Interviewer: What is the target, and where does the binder sit?

Designer: It is a probable thymidylate kinase, and a 64-residue helical minibinder lies against a mostly helical patch of hydrophobic and charged side chains. Every structure and every shift in binding here is computed, and none is confirmed by measurement.

Interviewer: The target sequence is: MGTGRLIVFEGPDHVGRSTHAEALRQKLEANGVPVIITGLARSEILGDLIKSGNKDIHDFGPKTRALLYATDLMDQIENIIKPSIDAGFVVIADRYIFTPMIRESLRGVDTDWSMNLYANAPNPDLTILLKSGPRRLLQRVIYSGNVGTLSRFESGMDLGFSTIPTVSFLEYQSKLKDAFDRFAEERGFLSISTSKSKPEVSGKIWDEVFPIVKDLIFNDS

The starting binder is: MTIDELVEKAKEKFKGEEPPELNVIVYALQYLFENAESEEDADEQEEELKEKYPDLYALVEKYA

Co-folded model of the target and the binder:
Amino acid sequence: MGTGRLIVFEGPDHVGRSTHAEALRQKLEANGVPVIITGLARSEILGDLIKSGNKDIHDFGPKTRALLYATDLMDQIENIIKPSIDAGFVVIADRYIFTPMIRESLRGVDTDWSMNLYANAPNPDLTILLKSGPRRLLQRVIYSGNVGTLSRFESGMDLGFSTIPTVSFLEYQSKLKDAFDRFAEERGFLSISTSKSKPEVSGKIWDEVFPIVKDLIFNDS
Amino acid sequence: MTIDELVEKAKEKFKGEEPPELNVIVYALQYLFENAESEEDADEQEEELKEKYPDLYALVEKYA
């Protein structure tokens, strides 16, 4: 049994990232490949902060948030991600080091400083950036039944775009899309638009994932 | 509500604010999405909005 794989899904909120990560998990498991899904803010440190009902992590300053997410991710890397890869699992990361870095870059945190926090993080075998335009993301927020659940951080109101949350959301998501696109170009992410149907997007993901994992499917040791 | 009535309602809501036109078109789009019977219905009404008010609609095309 060879080493496992790390496959990363990145993208803005409401782009369908978790849905496609779960679909990939099911496809891999159907092919006999063991899978673990990880995500942001799942360490005991961040979970305890949320359960306490004190400040939302999104109320912290940008560098403070960057350090908290780095702490959360390093805990998961050391205790879950690396051991699972070594055991032959495909780890699907529903967000990885890039989301926190990109979000805080819009708030003035230097990306080289952020990258140094993650110098020992394992490199993904594939990073998939799911993309949608800000107007489509707004539609999805509205269709989920709750515009009132947009936080100041998610709508970028902390950056001063607008006093109207939906207008601020459009501006913020536009800036966020540009930042994700720049990272994708620099780092060779696979960019996939979610404007097509779910089966079409899932099929495209599988076509790119299969060559990376086929030795795990057909390994007869 | 017709598209003309919606745009007039949105303009009245933001009378005196700046920039009023972006607020108007975002309000109108949000209203369409909240009140549509289906995503297909919302798409049809959005096309009508674009055809009748192309200069106003142009303000949100960068967010496509």

What do the binder substitutions N23Q, V26A and E39Y do together?

Designer: Predicted affinity falls sharply, so the start remains the working design. Originally, N23 in helix 2 rests on target I164, V26 on target T166, V167 and L170, and E39 in helix 3 on target Y143. The variant cannot be placed reliably. Alanine may leave a hydrophobic gap, but no single substitution can be blamed.

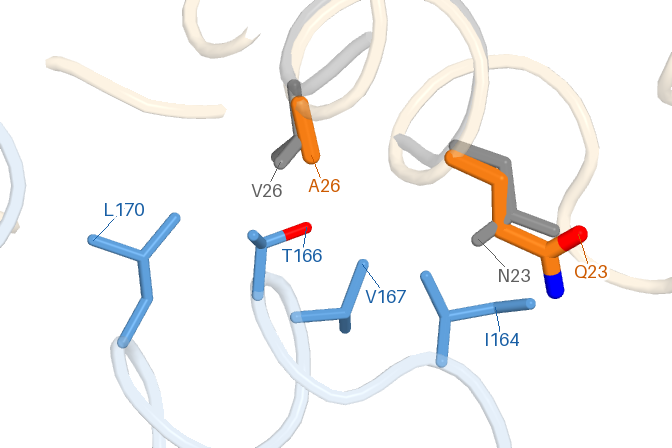
V26A and N23Q near target I164, T166, V167 and L170, with old side chains gray, new ones orange and target residues blue. In every panel, a dashed line is a polar contact in that particular model; a bond that most other predictions lack is treated as absent in the text.

Interviewer: What about F33W, in helix 2?

Designer: Predicted affinity rises, and W33 is kept. Phenylalanine lies against target Q139, I142 and Y143; tryptophan retains those and reaches R135 and L138 too. Its larger ring probably covers more of the target helix.

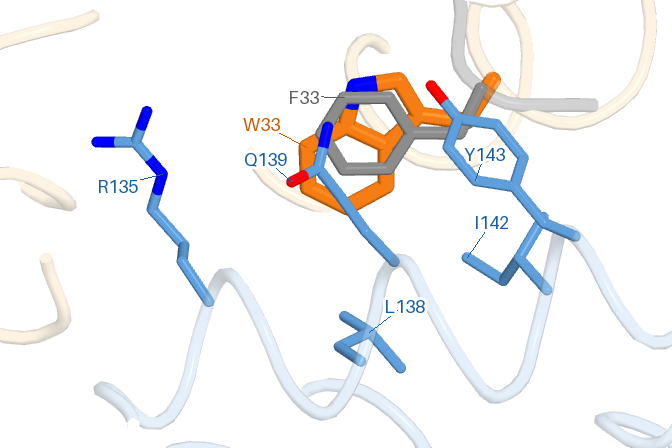
F33W beside target R135, L138, Q139, I142 and Y143.

Interviewer: And F14Y with Y63L?

Designer: There is a steep fall in predicted affinity, and both are dropped. F14 in helix 1 touches target I164. Y63 in helix 4 sits against target P134, L170, E171 and S174, hydrogen-bonds to E171, and pairs its backbone with that of R135. The variant has no dependable pose. Leucine lacks tyrosine's ring and hydroxyl, a plausible cause that this pair cannot isolate.

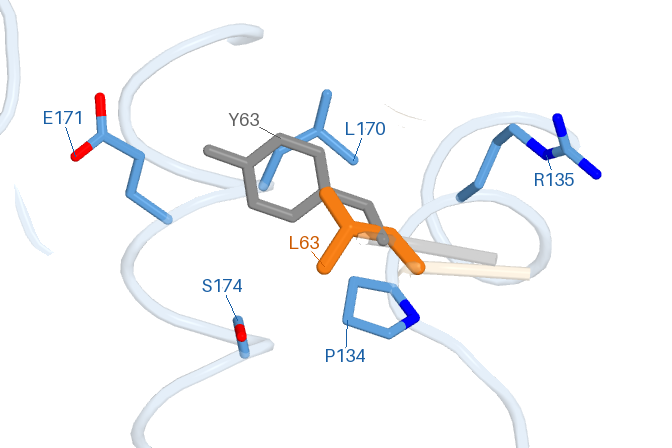
Y63L among target P134, R135, L170, E171 and S174.

Interviewer: How does A64D fare, at the binder's C-terminus?

Designer: It raises predicted affinity and joins the working design. Alanine only grazes target G133, P134 and R135, whereas aspartate forms a salt bridge with R135. That pairing of opposite charges likely explains the gain.

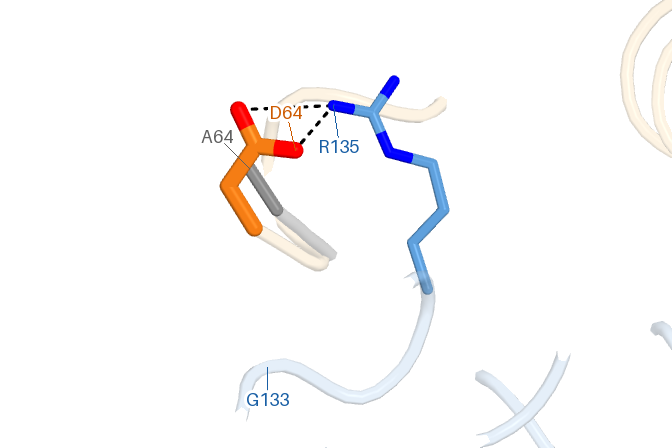
A64D with target G133 and R135.

Interviewer: What happens with Y57D, in helix 4?

Designer: Predicted affinity falls, so Y57 stays. Tyrosine both hydrogen-bonds to target R135 and lies against it, while aspartate offers a salt bridge instead. Here a charge seems a poor trade for a ring alongside the arginine.

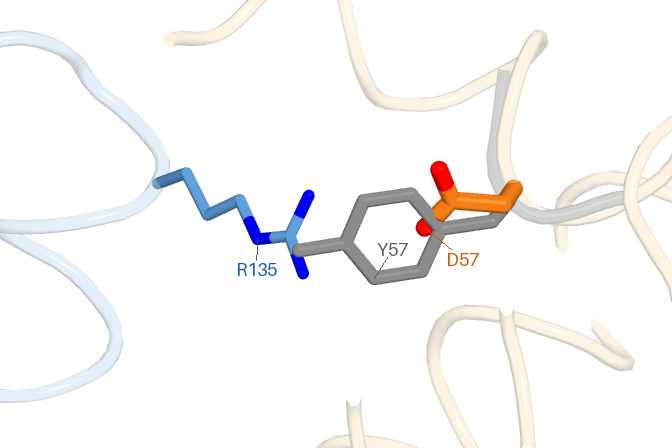
Y57D next to target R135.

Interviewer: And K9E with F14Y, both in helix 1?

Designer: Predicted affinity holds about level, and neither is adopted. Position 9 has no lasting target contact with either charge, and either ring at 14 rests on target I164. Binder V26 loses touch with target L170, at no evident net cost.

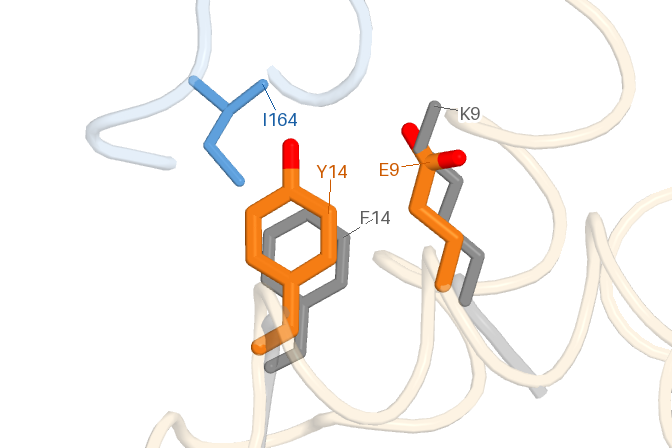
F14Y and K9E, shown with target I164.

Interviewer: What does V26I do?

Designer: It lowers predicted affinity, so valine remains. Valine meets target T166, V167 and L170, but isoleucine loses T166 despite being larger. The spot may be too snug for the extra carbon.

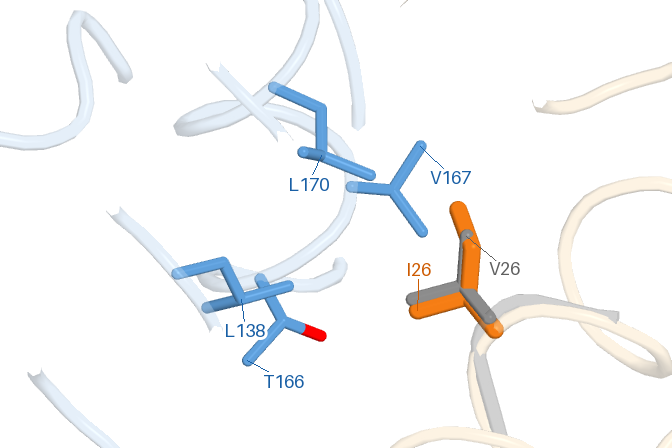
V26I near target L138, T166, V167 and L170.

Interviewer: How about a design with P19D, E39M and E46T?

Designer: Predicted affinity rises, and all three carry forward. Loop position 19 has no persistent target contact before or after. In helix 3, methionine keeps target Y143 and adds Q139, as might suit a flexible, nonpolar chain, while T46 gives up glutamate's salt bridge to target R135.

Elsewhere, binder D43 gains a salt bridge to target R136 and a hydrogen bond to Q139, and binder A36 meets target Y143. Binder W33 and V60 lose target Y143 and R135, respectively. The interface appears to resettle, and the credit belongs to the set.

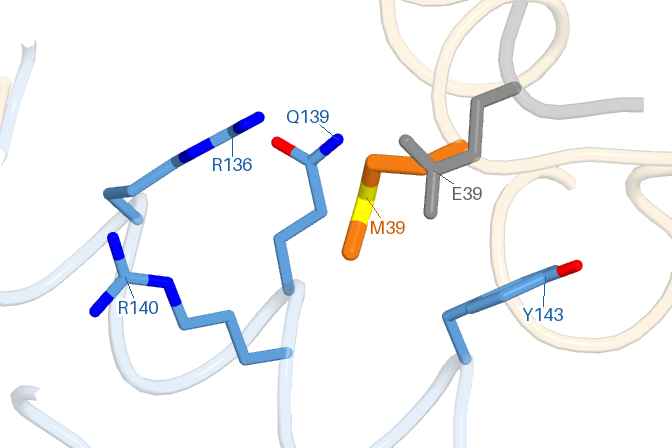
E39M beside target R136, Q139, R140 and Y143.

Interviewer: And F14Y paired with L59Y?

Designer: The pair brings a rise in predicted affinity and enters the working design. Y14 lies on target I164 as phenylalanine does, and position 59 in helix 4 makes no consistent target contact either way. The contacts do not explain this gain.

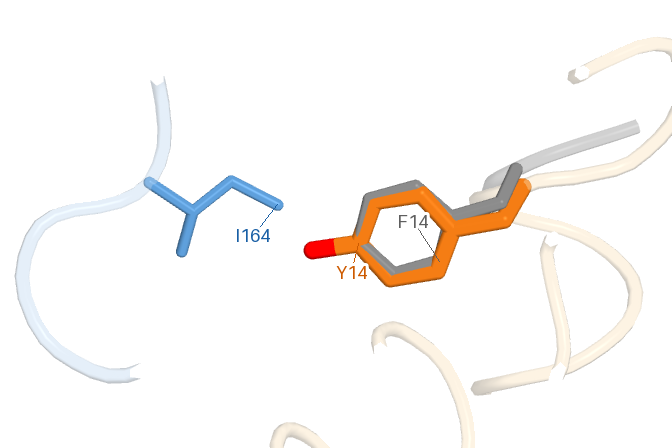
F14Y against target I164.

Interviewer: What comes of E34S, in helix 2?

Designer: Predicted affinity is essentially unchanged, and E34 stays. Glutamate leans on target I142, which the shorter serine hardly reaches, while binder Q30 gains a hydrogen bond to target T166. These changes may offset each other, or both may matter little.

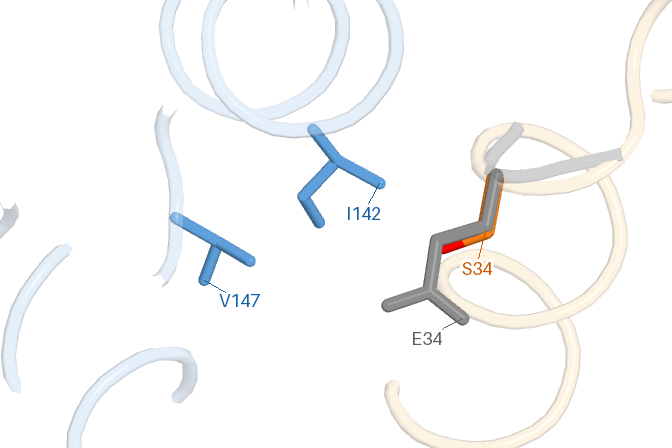
E34S with target I142 and V147.

Interviewer: What about W33E and A42L?

Designer: Predicted affinity falls a long way, and neither is kept. E33 still touches target Q139 and I142, hydrogen-bonding to Q139, but loses R135 and L138. In helix 3, A42 brushes target Q139, while leucine finds no stable partner. Binder A36 loses target Y143 and binder M39 loses Q139 and R140, though binder V60 regains R135. Removing the broad ring may loosen this whole region, but leucine could contribute.

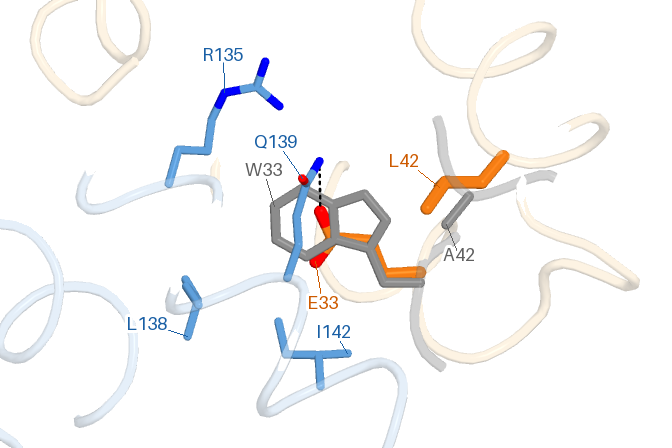
W33E and A42L near target R135, L138, Q139 and I142.

Interviewer: And D43K with Y63L?

Designer: A large fall in predicted affinity rules this design out, and it has no trustworthy pose. Lysine puts a positive charge where D43 pairs with target R136, which could cause repulsion. Leucine removes the ring against target P134 and L170, along with the hydroxyl suited to E171. Both designs containing Y63L fare badly, which casts suspicion on it without isolating it.

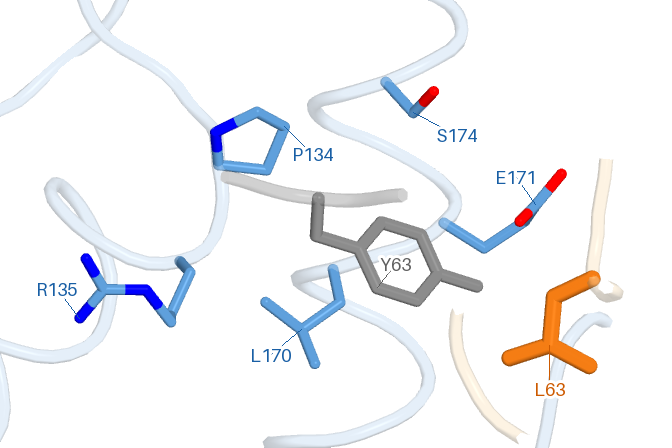
Y63L laid onto the earlier design's pose, with target P134, R135, L170, E171 and S174.

Interviewer: What does W33F do in this background?

Designer: Predicted affinity falls, so tryptophan stays. Phenylalanine holds target L138, Q139 and I142 but misses R135. Binder M39 and Y63 also stop resting against target R140 and R135, respectively, though binder V26 recovers L170. The reversal supports the idea that tryptophan's reach matters.

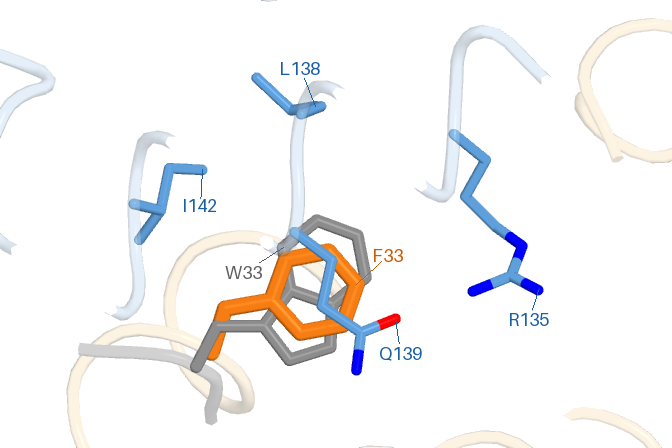
W33F beside target R135, L138, Q139 and I142.

Interviewer: How does Y57F fare?

Designer: Predicted affinity scarcely moves, and the working design keeps Y57. The hydrogen bond to target R135 gives way to ring contact. Binder M39 picks up target R136 and binder V60 picks up R135, while Y63 and D64 of the binder lose some contact with R135. Taken with Y57D, this suggests the ring matters more than the hydroxyl.

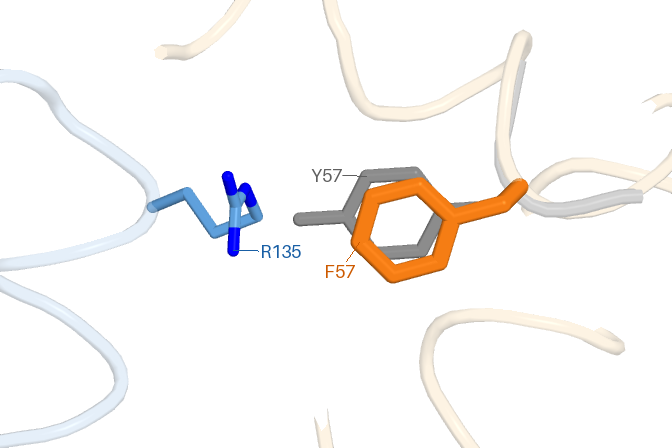
Y57F next to target R135.

Interviewer: And W33H with Y57Q?

Designer: Predicted affinity falls heavily, and both are discarded. Histidine touches target Q139, I142 and Y143 but loses R135 and L138; glutamine preserves the hydrogen bond to R135 without a ring. Binder A36 loses target Y143, binder D43 its bond to Q139, and binder D64 its close fit against R135, which binder V60 now touches. Reduced aromatic surface around R135 is a likely cause, though the two effects cannot be separated.

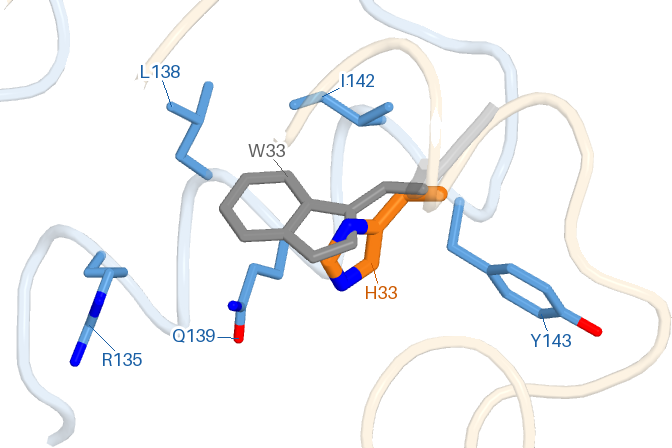
W33H among target R135, L138, Q139, I142 and Y143.

Interviewer: Which design is best overall?

Designer: The working design carrying F14Y, P19D, F33W, E39M, E46T, L59Y and A64D, whose predicted affinity is far above the start's and whose interface is modelled with confidence.

Its sequence is: MTIDELVEKAKEKYKGEEDPELNVIVYALQYLWENAESMEDADEQTEELKEKYPDLYAYVEKYD

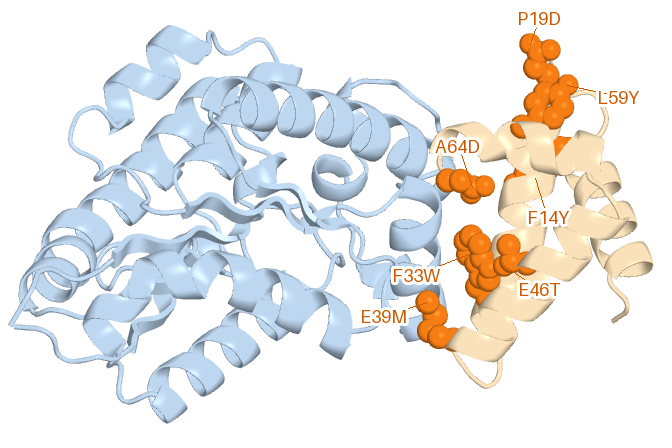
The whole final complex, with the target pale blue, the binder pale orange and side chains that differ from the start as orange spheres.

Interviewer: So what does this target want from a binder?

Designer: The predictions favor aromatic rings around target R135: tryptophan at binder position 33, spanning to L138, Q139 and I142; tyrosine or phenylalanine at 57; and probably tyrosine at 63, touching P134 and L170 and bonding to E171. They favor aspartate at 64 for target R135, and the best model also pairs binder D43 with target R136 and binder K62 with target E171.

For the hydrophobic surfaces, they prefer valine to isoleucine at 26, against target V167, and accept either tested ring at 14, against target I164. Methionine at 39 fits along target Q139, R140 and Y143, though it is supported only as part of a set.

They argue against smaller or charged side chains at 33 and against trading the ring at 57 for an acid. Less certainly, since these appear only in combinations, they disfavor alanine at 26, lysine at 43 and leucine at 63.